Interviewer: How does a small helical protein sit against a surface that mixes arginines and lysines with aromatic rings? That is the problem posed by this site on the CAAX prenyl protease 2/Lysostaphin resistance protein A-like domain-containing protein from Desulfovibrionaceae.

The target sequence is: MVYDFFVNRILKGIWHQLKWGVYSFTDPIFYLFLSLGFVGLYVPSPDLQLPLALLLGKAFIEELFFRFLLQEGLDRFFHYGYRFGPLSLANILASLTFSCMHLINQPLNWAVLTFIPSLAFGFIWQRYRSVVPGTIIHFAYNAFLFYQFM

The starting minibinder, 80 residues long, is: MSDEDIYRRVLERARAALDAGDGDVDEVLARALREAGVPLDGDERAFSLAHSFFYYYLFYGDSADDAARQLANSMDFYRR

Co-folded model of the target and the binder:
Amino acid sequence: MVYDFFVNRILKGIWHQLKWGVYSFTDPIFYLFLSLGFVGLYVPSPDLQLPLALLLGKAFIEELFFRFLLQEGLDRFFHYGYRFGPLSLANILASLTFSCMHLINQPLNWAVLTFIPSLAFGFIWQRYRSVVPGTIIHFAYNAFLFYQFM
Amino acid sequence: MSDEDIYRRVLERARAALDAGDGDVDEVLARALREAGVPLDGDERAFSLAHSFFYYYLFYGDSADDAARQLANSMDFYRR
């Protein structure tokens, strides 16, 4: 049946994200990148405090768009053929887009500073091919930035 | 034989086995890799890469050639 085919495609995609996302928790590199979020404790907090649930939702939506859709779409367009050290061209371009989008509502210095974390989130996507670990790391970085000693 | 040609055969053989009901996605892919002489058993990040491109081949309409090229390029990058 047609609906069985579409349901199976969606379920297989979700299963892949969960399986390899959970698998990332056995990898020391995940925890290394998670721990780099402590740098955010030394950055001045933004004026607006946000609930943790909203930070998690924001992180998930941003990773879904910039990694699952934008970075992956760019990588597929380039046939995964271009890289600069550990970073794919797609990661660099998606991270530039991420930084540029922050220019809409942020001062230049803040927007430029988002580029480095975005490269890290893109590397996590390259390594695990799941939005789960990147969302967790992205959320943690935002939580440290907004909640400097909760 | 190029890595791309090897992976194309892997993807095609794995799909044929899956269509024949001879295992689930993970089983058919792992078996096809072993039969091609490039087993990824125990290298879970490399297997995750192969699984991703097999998934694109199965469900997103990628050609075997495009999926194999993408897998070969990604595997080369992962091992650097």

Designer: Charged groups need partners when they lose water, while rings need close-fitting neighbors. Every structure and binding effect here is inferred by computation, not observed in an experiment. The starting binder faces the target with helices 3 and 4.

Interviewer: What happens with F to V at position 53, R to L at position 69 and Q to T at position 70?

Designer: The combination is predicted to be deleterious, so the start remains the running best. The binder's F53, R69 and Q70 originally gather around the target's H79 and Y80. Shorter side chains may cover that loop poorly, but the variant has no reliable placement to confirm this.

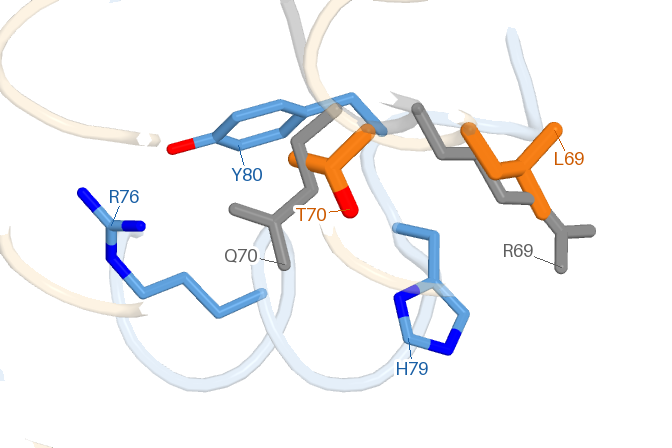
R to L at position 69 and Q to T at position 70, with old side chains gray, new ones orange, and target R76, H79 and Y80 blue. Throughout, dashed lines are the polar contacts of just the one model drawn; the discussion ignores those that don't recur across predictions.

Interviewer: And F to Q at position 53, Y to D at position 55 and D to V at position 62?

Designer: These are predicted to be beneficial, and all three carry forward. The binder shifts. On helix 3, position 53 trades contact with target Y80 for a hydrogen bond to the backbone of target Q126. Position 55 leaves the target's R9 and K12, forming a salt bridge with its K19 and a hydrogen bond to its W20. Loop position 62 gives up a salt bridge with target R76. The new polar pairings may outweigh that loss, though no single edit can take the credit.

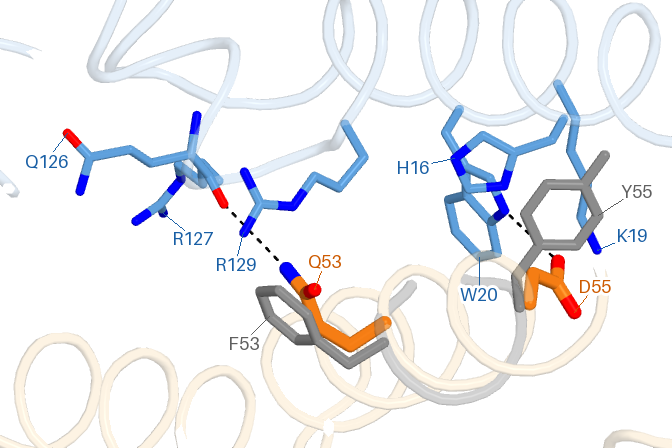
F to Q at position 53 and Y to D at position 55 near target K19, W20 and Q126, with the old binder laid onto the new pose.

Interviewer: What about A to L at position 30 with N to H at position 73?

Designer: That pair is predicted to be deleterious and is dropped. Position 30, on helix 2, has no lasting target contact either way. On helix 4, H73 hydrogen-bonds to target R83, whereas N73 reaches the backbone of target Y80. Binder L49 also loses its packing against the target's R127 and Y128, which may contribute.

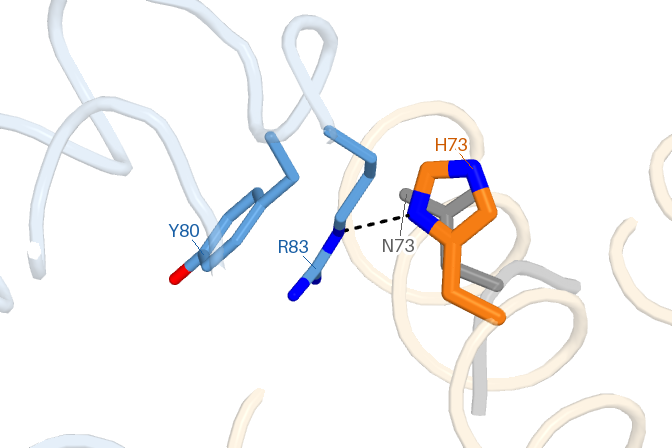
N to H at position 73, beside target Y80 and R83.

Interviewer: How do E to N at position 44 and G to N at position 61 fare?

Designer: They are predicted to be neutral, leaving the running best unchanged. Before and after, position 44 on helix 3 only grazes target Y23, and loop position 61 only brushes target R76, so little seems to be at stake.

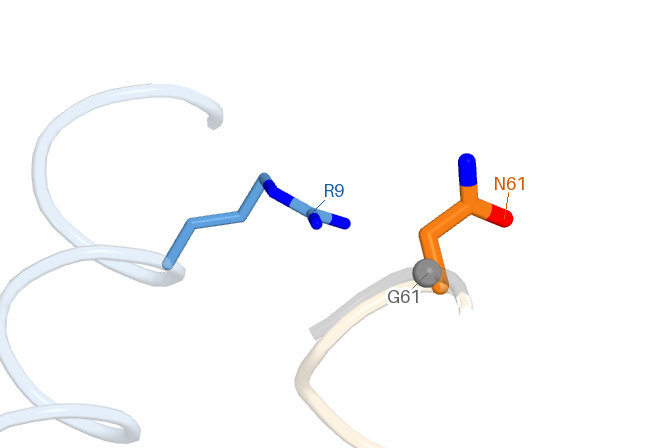
G to N at position 61, near target R9.

Interviewer: Take L to I at position 49, Y to W at position 60 and N to I at position 73.

Designer: This variant is predicted to be strongly deleterious and is set aside. In the running best, L49 lies against the target's R127 and Y128, Y60 fits against its G13, H16 and F68, and N73 bonds to its Y80 backbone. Tryptophan may be too bulky, and isoleucine's side chain cannot replace asparagine's hydrogen bond, but the new contacts are uncertain.

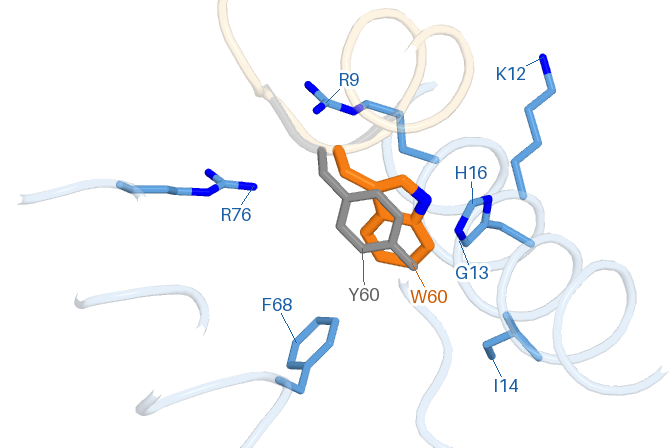
Y to W at position 60, laid onto the earlier pose near target G13, H16 and F68.

Interviewer: What of E to R at position 44, D to A at position 66 and D to Q at position 76?

Designer: Strongly deleterious is the prediction, so none is kept. On helix 4, D66 normally hydrogen-bonds to target H79, and D76 forms a salt bridge with target R83. No dependable arrangement emerges for the variant. Removing three acids while adding an arginine plausibly suits this basic surface badly.

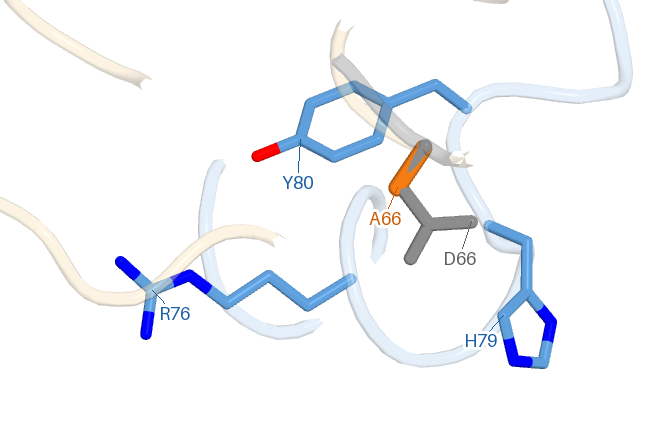
D to A at position 66, with target R76, H79 and Y80.

Interviewer: And R to A at position 45 with R to Q at position 69?

Designer: These are also predicted to be strongly deleterious. Binder R45, on helix 3, forms a salt bridge with the target's D27 and hydrogen bonds to its T26 and Y128. Binder R69 reaches the target's H79 backbone and rests on its Y80. Alanine cannot supply that polar network and glutamine may fall short, but the variant cannot be placed with confidence, and the two effects are not separable.

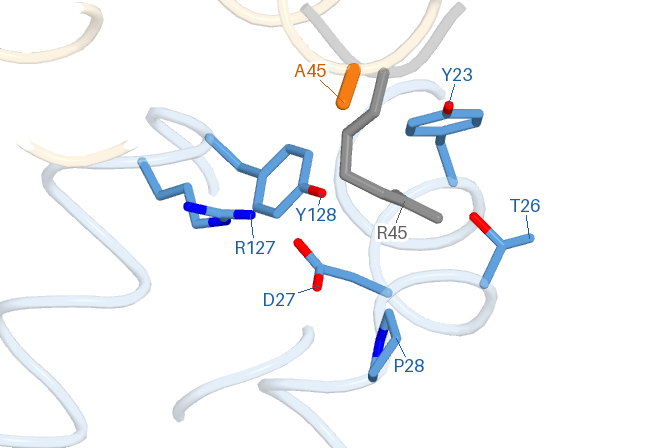
R to A at position 45, laid onto the earlier pose near target T26, D27 and Y128.

Interviewer: What do R to L at position 69 and Q to T at position 70 do on this running best?

Designer: They are predicted to be deleterious, this time without an accompanying edit at position 53. Here binder Q70 touches the target's Y80 and hydrogen-bonds to its R129 and Q126 backbone. Threonine may not reach that far, and leucine cannot reproduce the hydrogen bond from binder R69. The variant's own contacts remain unresolved.

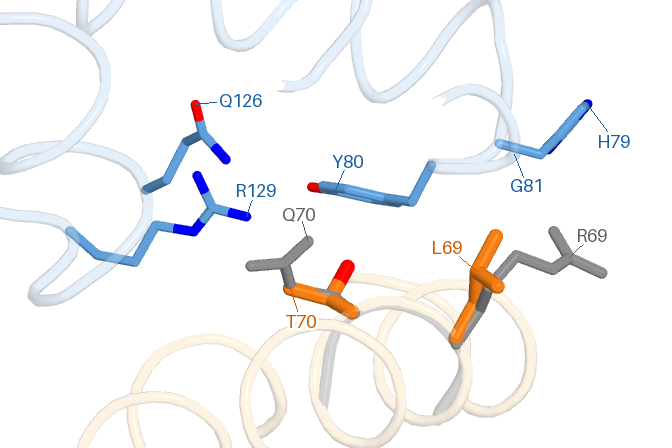
R to L at position 69 and Q to T at position 70, laid onto the earlier pose near target H79, Y80, Q126 and R129.

Interviewer: What about D to E at position 66 alone?

Designer: It is predicted to be strongly deleterious, so aspartate stays. D66 nestles against the target's H79 and Y80, hydrogen-bonding to the histidine, whereas the glutamate variant finds no convincing fit. Glutamate keeps the charge and adds one methylene, which suggests that length and geometry matter here.

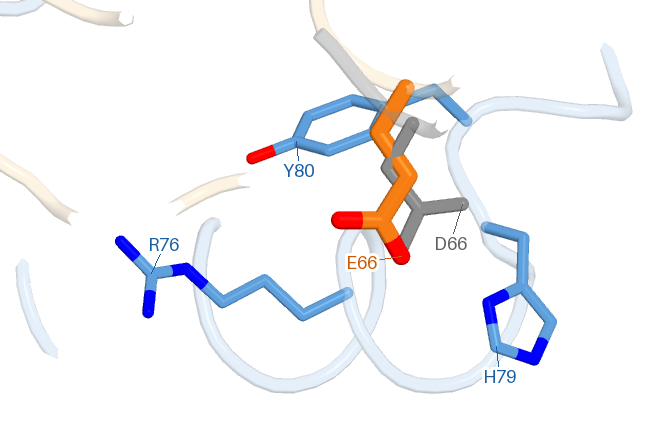
D to E at position 66, with target R76, H79 and Y80.

Interviewer: And Y to F at position 60?

Designer: That edit is predicted to be neutral and is not carried forward. On helix 3, phenylalanine keeps the ring's contacts with the target's G13, H16 and F68 but loses the hydrogen bond to the G13 backbone. The hydroxyl apparently adds little.

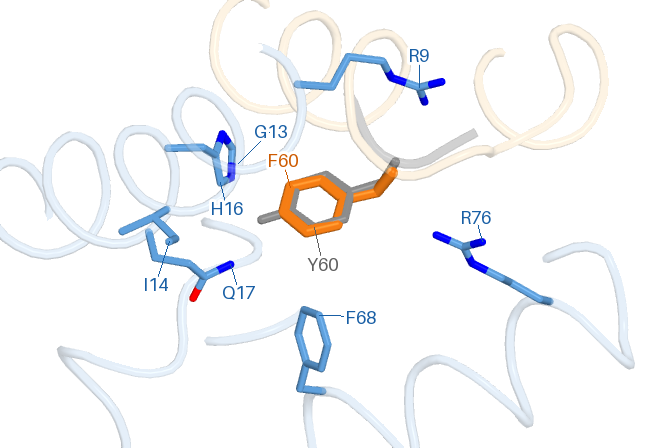
Y to F at position 60, among target G13, H16, F68 and R76.

Interviewer: Consider R to Y at position 45, H to W at position 51 and Q to V at position 70.

Designer: Together they are predicted to be strongly deleterious, and the running best stands. Besides replacing the polar side chains of binder R45 and Q70, they remove H51 on helix 3, which bonds to target K19 and leans on target W20. Lost hydrogen bonds or added bulk could be responsible, but there is no trustworthy structure to decide.

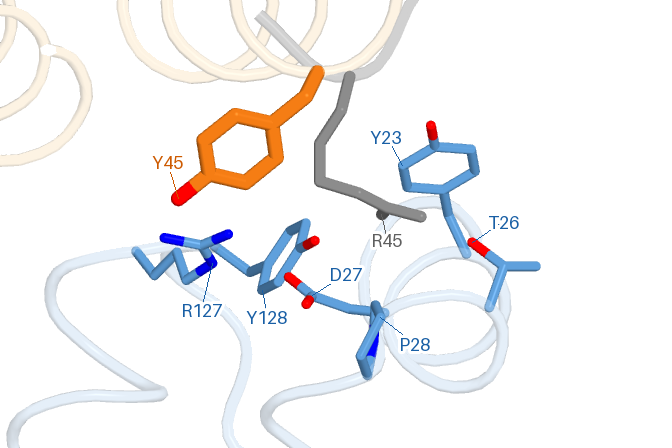
R to Y at position 45, laid onto the earlier pose near target T26, D27 and Y128.

Interviewer: Suppose R to A at position 45 and R to Q at position 69 come with Y to F at position 60.

Designer: The set is predicted to be strongly deleterious, with no settled placement. The phenylalanine is neutral alone, and the other two edits are already damaging without it. That points to the lost arginine contacts around target D27 and H79.

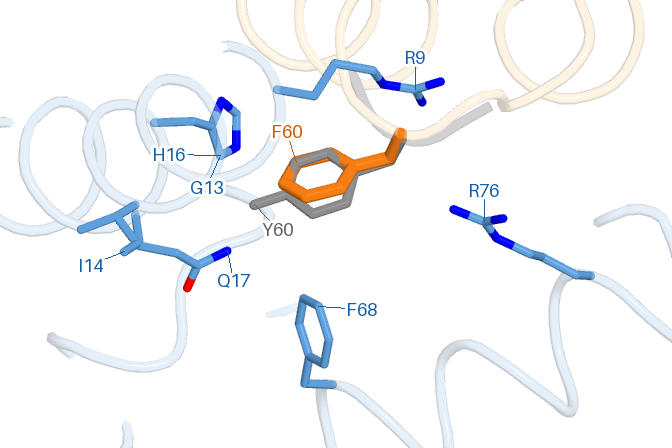
Y to F at position 60, laid onto the earlier pose near target G13, H16 and F68.

Interviewer: How about S to N at position 52, D to E at position 66 and R to Q at position 69?

Designer: This too is predicted to be strongly deleterious and is discarded. Binder S52, on helix 3, sits against target W20 and bonds to the backbone of target Y128. Where asparagine would sit is unclear. Glutamate at position 66 could account for the result by itself, so this says little about the other two edits.

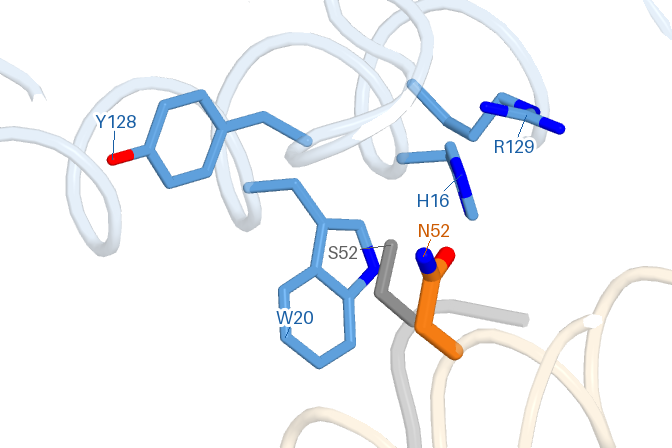
S to N at position 52, with target H16, W20, Y128 and R129.

Interviewer: What does Y to D at position 60 do?

Designer: It is predicted to be strongly beneficial and gives the new running best. The ring's contacts with the target's G13, H16 and F68 give way to salt bridges with its R9 and R76. A short acid seems to suit these arginines better than either tyrosine or phenylalanine. The binder also shifts: its E44 gains a hydrogen bond to target Y23, and its R45 trades packing against target D27 for target W20. Some of the gain may come from that rearrangement.

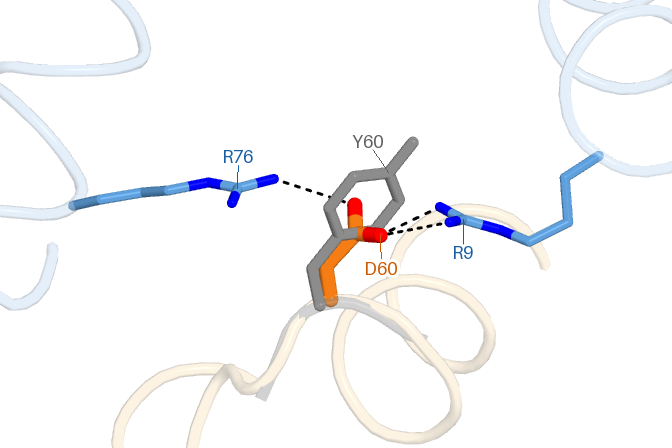
Y to D at position 60 near target R9 and R76, with the old binder laid onto the new pose.

Interviewer: And F to I at position 59 with Q to N at position 70?

Designer: The pair is predicted to be beneficial, and both carry forward. On helix 3, position 59 moves from the target's F5 to its F6 while staying against its R9. On helix 4, N70 keeps contact with target Y80 and makes a hydrogen bond to target R129 that Q70 lacks in the shifted pose. Binder Q53 also gains a bond to that arginine, although binder D60 loses its bridge to target R9. Either edit could drive the gain.

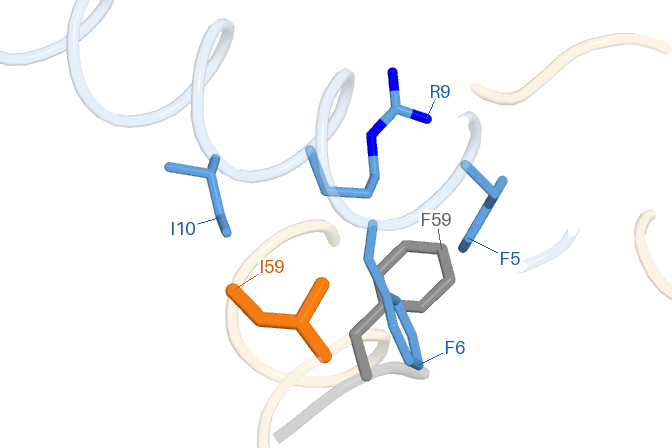
F to I at position 59, beside target F5, F6, R9 and I10.

Interviewer: What about S to N at position 52 with D to P at position 60?

Designer: They are predicted to be strongly deleterious, and neither is kept. The binder shifts, and position 52 exchanges contact with the target's H16 for hydrogen bonds to its E72 and R76. Position 60 loses the salt bridge to target R76 and holds no steady contact. That loss, perhaps with proline's strain on a helix, probably outweighs the new bonds.

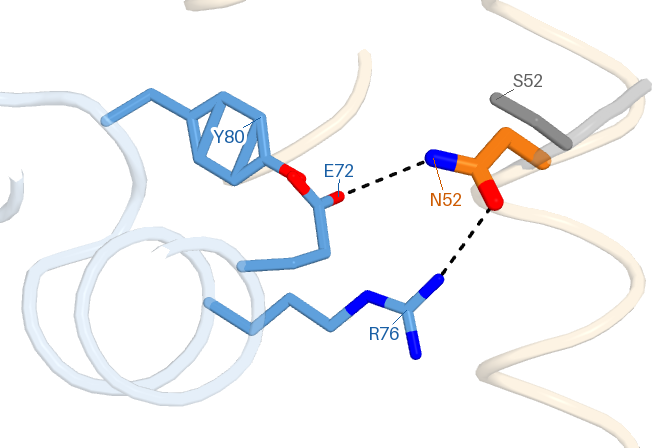
S to N at position 52 near target E72, R76 and Y80, with the old binder laid onto the new pose.

Interviewer: Which design is best overall?

Designer: The one carrying Q53, D55, I59, D60, V62 and N70. It is predicted to bind far better than the start, with a confidently modelled interface.

Its sequence is: MSDEDIYRRVLERARAALDAGDGDVDEVLARALREAGVPLDGDERAFSLAHSQFDYYLIDGVSADDAARNLANSMDFYRR

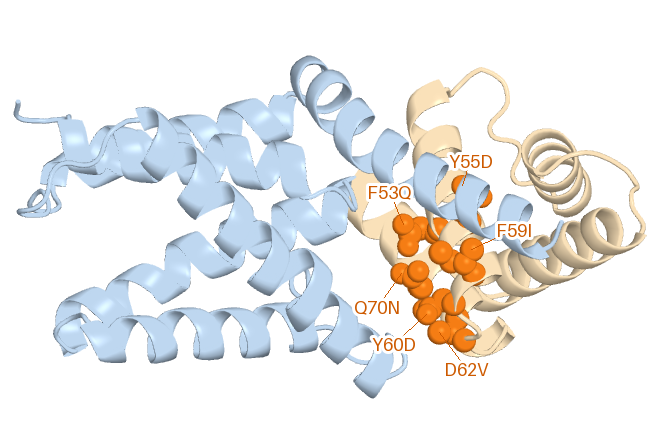
The whole final complex, with the target pale blue, the binder pale orange and side chains that differ from the start as orange spheres.

Interviewer: So what does this target want from a binder?

Designer: The predictions favor short acids facing its arginines, most clearly binder D60 against target R76. In the final pose, binder D55 also pairs with target R9, and binder D76 with target R83. Amides at binder positions 53 and 70 hydrogen-bond to target R129, while a hydrophobic side chain at position 59 meets target F6. Binder Y56 bonds to the target's E72 and R76, though no variant tests it.

Along the target's H79 and Y80, the predictions favor keeping the binder's D66, R69 and N73, with R45 retained on helix 3. Of these, only D66 is tested alone, and even glutamate is disfavored there. The combined edits argue against stripping away these polar side chains, making the binding face more positive, or putting tryptophan or proline at position 60.